# Side-chain changes in a minibinder against yeast CHA1

The target was the catabolic L-serine/threonine dehydratase (CHA1) of Saccharomyces cerevisiae.

Target sequence: SIVYNKTPLLRQFFPGKASAQFFLKYECLQPSGSFKSRGIGNLIMKSAIRIQKDGKRSPQVFASSGGNAGFAAATACQRLSLPCTVVVPTATKKRMVDKIRNTGAQVIVSGAYWKEADTFLKTNVMNKIDSQVIEPIYVHPFDNPDIWEGHSSMIDEIVQDLKSQHISVNKVKGIVCSVGGGGLYNGIIQGLERYGLADRIPIVGVETNGCHVFNTSLKIGQPVQFKKITSIATSLGTAVISNQTFEYARKYNTRSVVIEDKDVIETCLKYTHQFNMVIEPACGAALHLGYNTKILENALGSKLAADDIVIIIACGGSSNTIKDLEEALDSMRKKDTPVIEVADNFIFPEKNIVNLKSA

Starting binder, the first reference: SDPEVQKRIDEFRKRVEEVWKKAQELFDKGNTEEALEILFDLWLEIQKFWEETGDLRFVRIAFEVIDRILKLEEEAMEKVKEMWEKREE

The two are predicted to dock like this:
């Protein structure tokens, strides 16, 4: 596609005794360095086609993320030659601001956090366009059906690659993916539905402690909102999940795993050392299950045979350098006693929350 | 409004139809990658003229080509689904 690449599905050998065959889907090879190219690119491309067919107004793209979503929007617009404005919060790292600007997108720094940046985008940028000439395309980071449709294309590629490698889909015992707002998860489910596999292949959704909204929503039996996000995995750091994500998880037997930030960072650094590829904590959370098959087996509820296949979505991302990860790990090792109240991570669950099954 | 730009626009519209016909023929023969490549090459050429002129009519033509690329990609994926369904039978 113009906005995303077909990515490889390749065998990954983790050091030590492997109890299963791991394959990685390399979304880190996308034009924006993450799976976000698929969904955000699809949204932008389809919206622009519709606007141009109408012939009345010109498309312009607006995003409010200083992370992988904003960079994916800017990258897609560069490839489509569309005007793009990204409003990013003040805490956005200069490296990410520079990366977004280098695509040709206009970058405005405003707001202390995402919601303030998003409000500024809507009230100070989008509201001031000449609506007789310009039709805006607003890019949500994850909660849009065109985004999920775009992400689902990775499942078409997986099915085709399994066929070309003469691998029976019956050997695939799970797909591991990280869950932030749920866009990636929704796309995987929709792709699996297309092939009648959504009831056959369980998804293991991985989060980090401090942004584990998906896990908490499943345990409580309703969508929840965290008051604050305390995990280093900023790409997973949404206070809510998509309603569609919760509905899919109730419909299908999805499993949920929560990993500690320290363990994720150690995995990121270990993976870089062993395989010469830098990954961010969101990606490292999923890869952690490749290094720790006991956690994976517990989540799946069964032991894995040596010829069983597990696919891990290497979601990519470019929010961290090796130096960032090393500094974060050093900081965590110097903290002997956490004083942080974990309970403050919740915003009031509803009543009658029992009986939610876990994987 | 420049007559020379309008002439180039008319030429591109004709070329879109010609390249689309060729891409469909290649696709029907199973040469999906080549079919998409010639459409992508045409899109890039149109985009260069947009960059040179600033004329939004080139943007509209470019998106007509993008729409055809998308349709062909969707048809290719439908073939994958159809082969999957037959294998499951």
């Amino acid at each position: 596609s113009i906005v995303y690449n077909k990515t490889p599905l390749l065998r990954q050998f983790f050091p030590g005794k492997a109890s299963a065959q791991f394959f990685l889907k390399y979304e880190c090879l996308q034009p924006s360095g993450s799976f976000k190219s698929r969904g955000i690119g699809n949204l932008i491309m389809k919206s622009a086609i519709r606007i141009q067919k109408d012939g009345k107004r010109s498309p312009q793209v607006f995003a409010s993320s200083g992370g992988n979503a904003g960079f994916a929007a800017a990258t897609a617009c560069q490839r489509l030659s569309l005007p793009c404005t990204v409003v990013v919060p003040t805490a956005t790292k200069k490296r990410m601001v520079d990366k977004i600007r280098n695509t040709g997108a206009q970058v405005i720094v405003s707001g202390a956090y995402w919601k303030e940046a998003d409000t500024f985008l809507k009230t100070n940028v989008m509201n001031k366009i000449d609506s007789q000439v310009i039709e805006p395309i607003y890019v949500h980071p994850f909660d849009n059906p065109d985004i999920w449709e775009g992400h689902s294309s990775m499942i078409d590629e997986i099915v085709q690659d399994l066929k070309s490698q003469h691998i029976s889909v019956n050997k695939v015992k799970g797909i591991v993916c990280s869950v932030g707002g749920g866009g990636l998860y929704n796309g995987i489910i929709q792709g699996l539905e297309r092939y009648g596999l959504a009831d056959r292949i369980p998804i293991v959704g991985v989060e980090t402690n401090g942004c584990h909204v998906f896990n908490t929503s499943l345990k409580i039996g309703q969508p929840v909102q965290f008051k604050k996000i305390t995990s280093i995995a900023t790409s997973l750091g949404t206070a809510v999940i998509s309603n569609q994500t919760f509905e899919y998880a109730r419909k299908y037997n999805t499993r949920s795993v929560v990993i500690e930030d320290k363990d994720v960072i150690e995995t990121c650094l270990k993976y870089t050392h062993q395989f010469n590829m830098v990954i961010e904590p969101a990606c490292g959370a999923a890869l952690h299950l490749g290094y720790n098959t006991k956690i994976l087996e517990n989540a799946l509820g069964s032991k894995l045979a040596a010829d069983d296949i597990v696919i891990i979505i290497a979601c990519g991302g470019s929010s961290n350098t090796i130096k960032d990860l090393e500094e974060a790990l050093d900081s965590m090792r110097k903290k002997d006693t956490p004083v942080i109240e974990v309970a403050d991570n919740f915003i009031f669950p509803e009543k009658n929350i029992v009986n939610l099954k876990s994987a | 409004s420049d007559p020379e730009v309008q002439k180039r626009i008319d030429e591109f519209r004709k070329r879109v139809e010609e390249v689309w016909k060729k891409a469909q023929e290649l696709f029907d023969k199973g040469n999906t990658e080549e079919a998409l490549e010639i459409l992508f090459d045409l899109w890039l050429e149109i985009q260069k003229f947009w960059e040179e002129t600033g004329d939004l009519r080139f943007v509209r033509i470019a998106f007509e080509v993008i729409d055809r690329i998308l349709k062909l990609e969707e048809e290719a994926m439908e073939k994958v689904k159809e082969m999957w369904e037959k294998r499951e039978e």

All structures and effects described here were predicted by computer, and none was measured in the laboratory.

## 1. W43Y and V80L

With W43Y and V80L, the binder ranked lower than the reference. In its second helix, W43 had rested against target R79 and L80, whereas tyrosine touched target I2 and L80 and hydrogen-bonded to the L80 backbone. In its third helix, position 80 left target Y195 for D156 and Q160. Losing that aromatic neighbour may have mattered, but neither mutation was tested alone, and both were dropped.

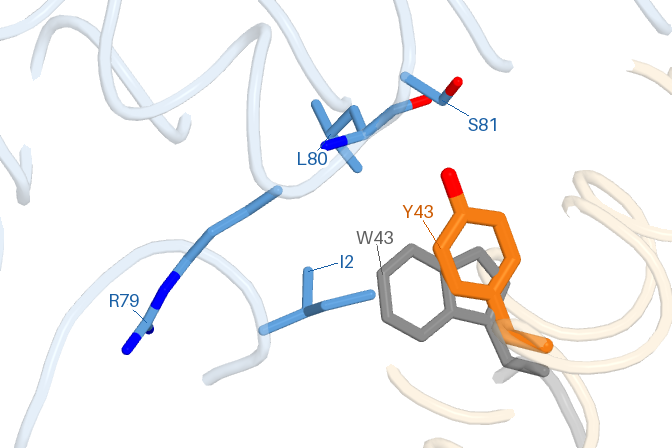
W43Y is shown with the old side chain in gray, the new one in orange, and target I2, R79, L80 and S81 in blue. Here and below, any dashes link polar atoms that lie close in one sampled model; some don't hold up in repeat predictions, and the text doesn't count them.

## 2. W43M and E73T

Computed binding went down sharply with W43M and E73T. The binder could not be placed reliably, so its new contacts were unknown. The pair removed both the ring beside target R79 and L80 and the glutamate that hydrogen-bonded to the backbone of target S1. Either loss could have been responsible, and the reference stood.

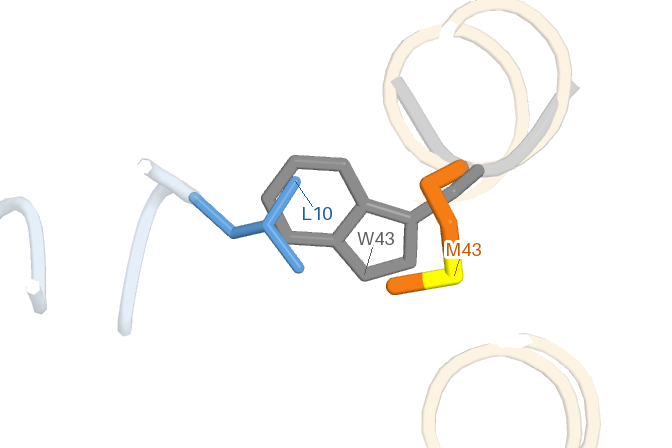
W43M is shown with target L10, the old binder superimposed on the new pose.

## 3. W43Y and V80I

Combining W43Y with V80I increased predicted affinity. Binder Y43 touched target I2 and hydrogen-bonded to the backbone of target R79, as binder Q47 now also did. I80 reached target Q160 while staying against Y195.

Variant 1 differed only in having leucine at position 80, so the comparison favored isoleucine there. The two are the same size, but isoleucine branches next to the backbone, like valine, and that shape probably preserved the fit against target Y195. This variant became the reference.

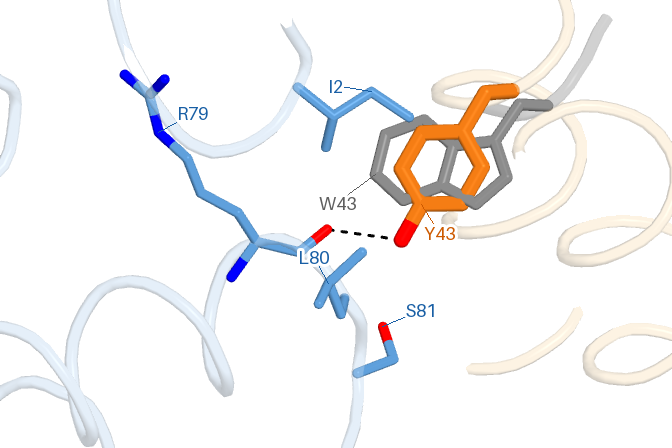
W43Y appears beside target I2, R79, L80 and S81.

## 4. V59T

V59T left the ranking essentially unchanged. Valine and threonine alike only grazed target Q52 from the binder's third helix, suggesting that a hydroxyl had little to offer there. The mutation was not kept.

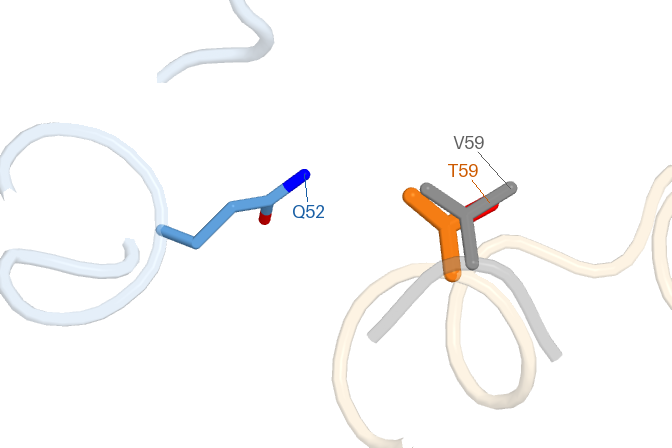
V59T is shown with target Q52.

## 5. R87W

R87W was predicted to boost binding. Near the end of the binder's third helix, arginine had lain against target K163. Tryptophan kept that contact and added target I167. A broad, neutral ring plausibly suited the lysine's hydrocarbon stem and the nearby isoleucine better than another positive charge did. W87 was carried forward.

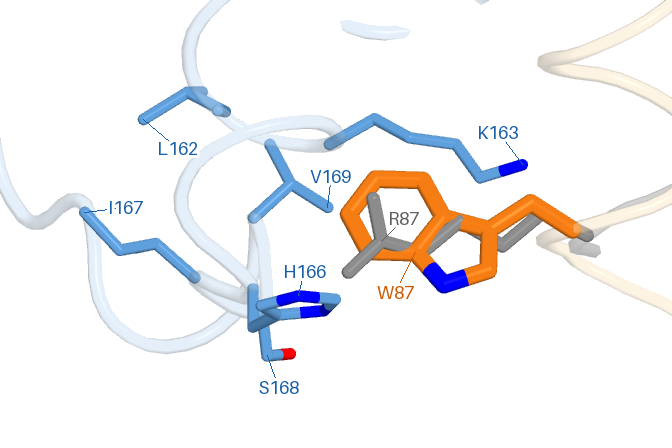
R87W is shown among target residues including K163, H166 and I167.

## 6. R60S and K81V

The variant carrying R60S and K81V ranked about level with the reference. Serine gave up the hydrogen bond from binder R60 to the backbone of target Q52. V81 settled against target R194 and Y195, which lysine had only brushed. A loss and a gain may have cancelled, or both may have been minor. Neither mutation was retained.

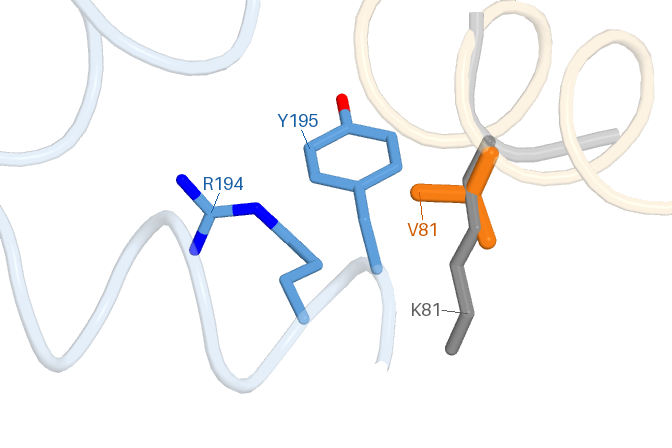
K81V appears with target R194 and Y195.

## 7. F40M and Q47L

Predicted affinity decreased with F40M and Q47L, both in the binder's second helix. M40 still touched target I2, as phenylalanine had. Q47 had hydrogen-bonded to target S81 and the R79 backbone, but leucine scarcely reached either. Surrendering polar contacts without close packing in return was a plausible cause, although F40M could have contributed. The reference was unchanged.

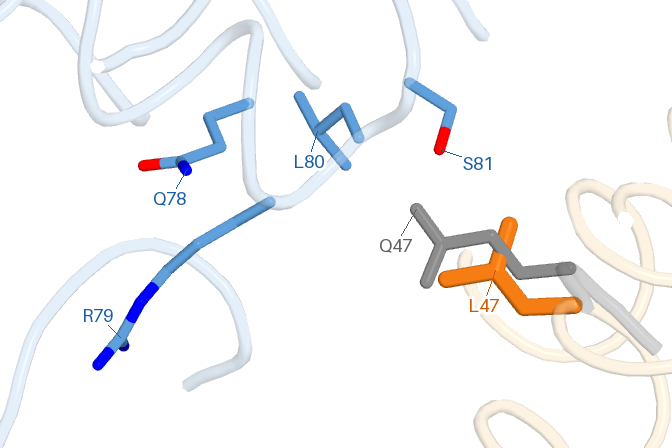
Q47L is shown with target Q78, R79, L80 and S81.

## 8. D67S and K81D

Together, D67S and K81D ranked far worse. No dependable bound arrangement emerged. Binder D67 had touched target I49 and formed a salt bridge with target K53, which serine could not supply. Aspartate at 81 put a short, charged group where the reference faced target R194 and the ring of Y195. The two effects could not be separated, and the pair was discarded.

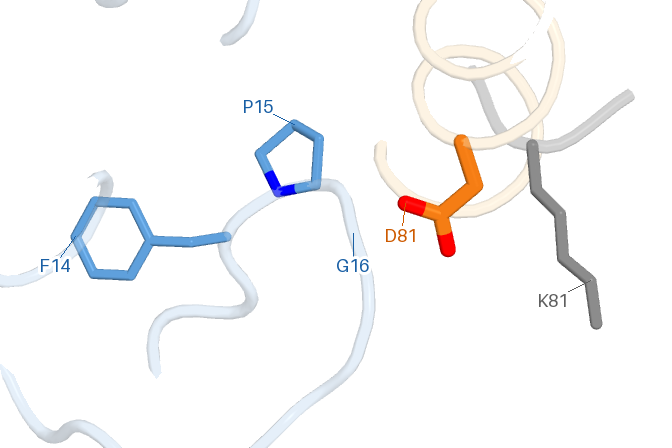
K81D is shown with target F14, P15 and G16, the old binder overlaid on the new pose.

## 9. M77R and K81L

Computed binding went up with M77R and K81L. In the binder's third helix, M77 had simply touched target D156. Arginine formed a salt bridge with it, while also lying against the like-charged target R194. L81 packed against target R194 and Y195, where lysine had made only glancing contact.

The salt bridge was an attractive explanation, since similar packing by V81 had brought no net gain in variant 6. That variant also carried R60S, however, so the credit remained unresolved. Both M77R and K81L entered the reference.

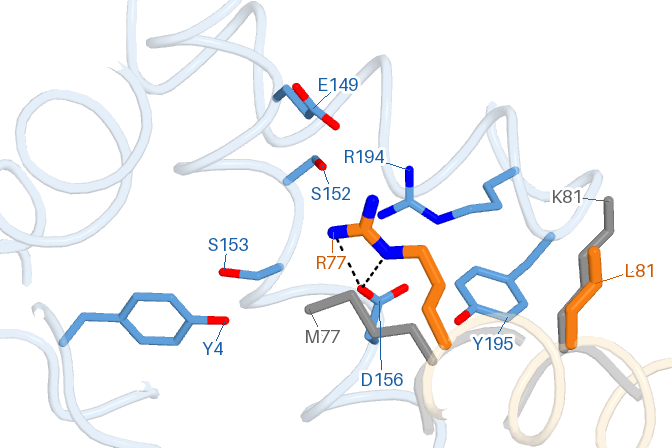
M77R and K81L appear with target residues including D156, R194 and Y195.

## 10. Y43T and E73Y

Y43T with E73Y made little difference to predicted affinity. Threonine lost the tyrosine's contact with target I2 and its hydrogen bond to the R79 backbone. Binder position 73 exchanged target S1 for packing and a backbone hydrogen bond at target Y4, while binder E37 took over at S1. These new contacts may have offset the losses. The reference stayed in place.

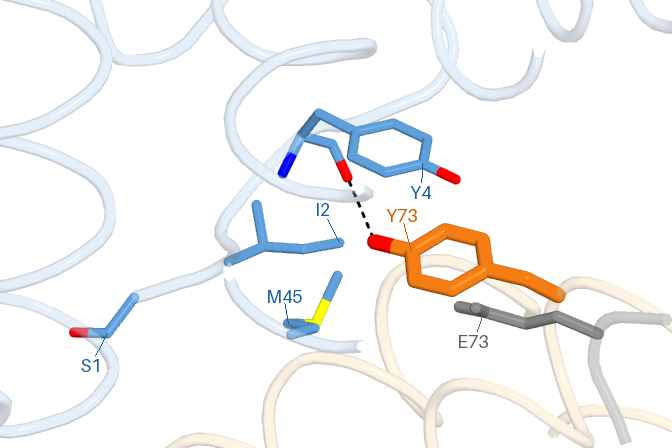
E73Y is shown with target S1, I2, Y4 and M45.

## 11. F40R

Computed binding held steady with F40R. Arginine lay against target I2 just as phenylalanine had, suggesting that this contact needed some hydrocarbon surface but no aromatic ring. F40 remained in the reference.

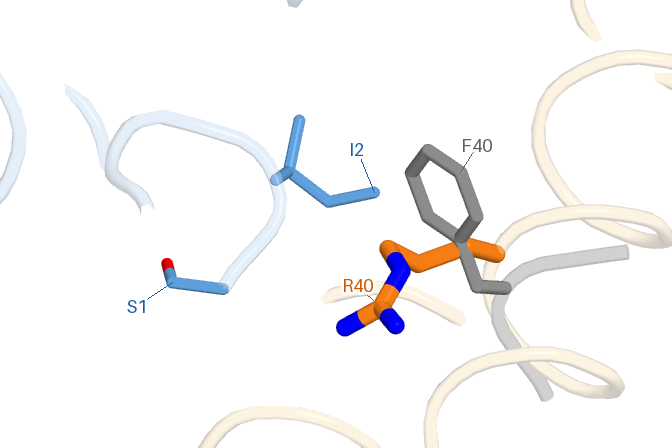
F40R appears beside target S1 and I2.

## 12. Q47M and M83E

Q47M and M83E were predicted to boost binding greatly. Methionine lost the glutamine's hydrogen bonds but, unlike leucine in variant 7, stayed against target S81. In the third helix, E83 only skimmed target K163, against which M83 had packed.

Other binder residues shifted too: Y43 left target I2 and R79 for L80, and W50 moved from target S81 to P59 and P83. Flexible, unbranched methionine may have let the second helix seat better, with tryptophan against the proline rings. Glutamate may also have offered a longer-range attraction to target K163. Neither mutation was isolated, and both were carried forward.

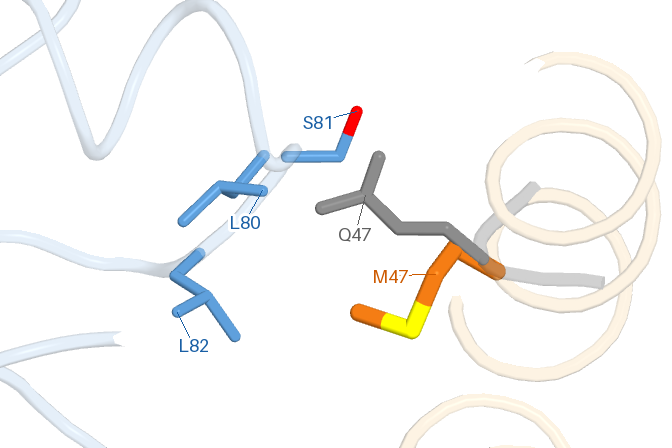
Q47M is shown with target L80, S81 and L82, the old binder superimposed on the new pose.

## 13. V59M and W84Y

The ranking hardly moved with V59M and W84Y. M59 added target Q52 and S58 to the existing contact with P59, although binder W50 lost its proline contacts. Y84 kept target V159, V169 and Y195 but no longer reached L197. The smaller ring seemed adequate in this pairing, but the variant was not adopted.

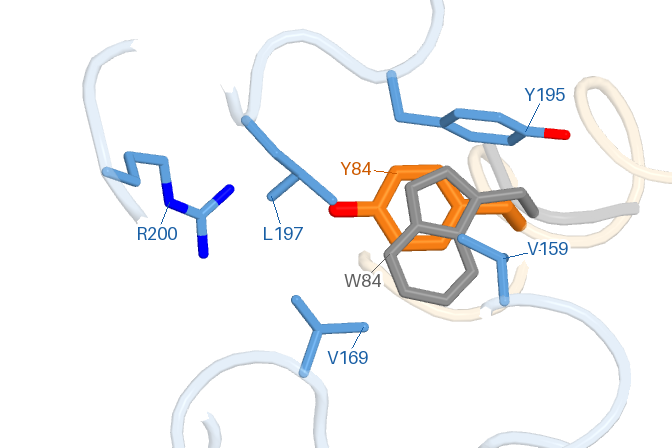
W84Y appears with target V159, V169, Y195, L197 and R200.

## 14. I66K and R77D

Predicted affinity decreased steeply with I66K and R77D. The binder's placement was too uncertain to interpret, leaving only the old contacts as clues. Lysine introduced a charge where I66 had met the nonpolar target residues M45 and I49. Aspartate replaced the salt-bridge partner of target D156 with a like charge. Either could have been damaging, and both were rejected.

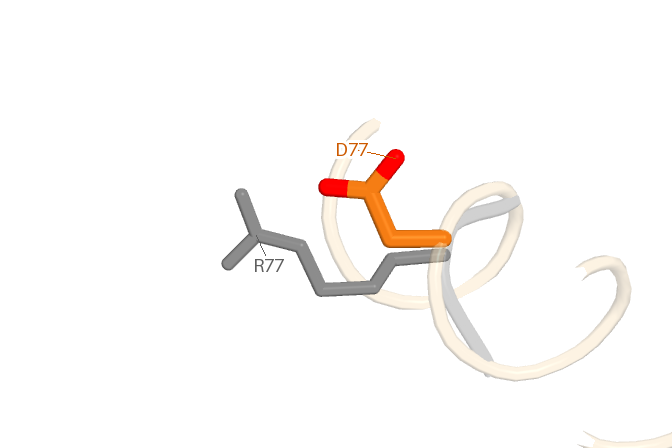
R77D is shown with the old binder overlaid on the new pose and no target residue near enough to draw.

## What the predictions favor

Variant 12 was the best design and ranked far above the start. It carried W43Y, Q47M, M77R, V80I, K81L, M83E and R87W, and its interface was predicted with confidence.

Its sequence: SDPEVQKRIDEFRKRVEEVWKKAQELFDKGNTEEALEILFDLYLEIMKFWEETGDLRFVRIAFEVIDRILKLEEEAREKILEEWEKWEE

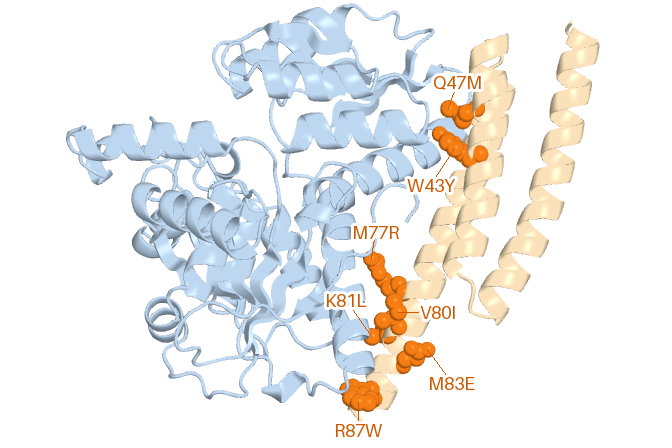
The whole complex is shown with the target in pale blue, the binder in pale orange and side chains that differ from the start as orange spheres.

The predictions favor a long, mostly nonpolar face on the binder's third helix. F63, I66 and L70 covered the target helix running through M45, I49 and Q52. Farther along, I80, L81 and W84 gathered around target Y195, with isoleucine preferred to leucine at 80 and an aromatic ring at 84 reaching target V159 and V169. Tryptophan was preferred to arginine at 87, beside target K163. Complementary charges accompanied this packing, pairing binder R77 with target D156 and binder E88 with target R200.

On the second helix, the favored arrangement placed Y43 against target L80, M47 against target S81, and W50 against target P59 and P83. Binder positions 40 and 59 tolerated some variation.

The predictions argue against charge at 66 with an acid at 77, serine at 67 with an acid at 81, and methionine at 43 with threonine at 73. Methionine at 40 with leucine at 47 was also unfavorable, though less so. Each of these warnings applies to the pair, since the mutations were not tested separately.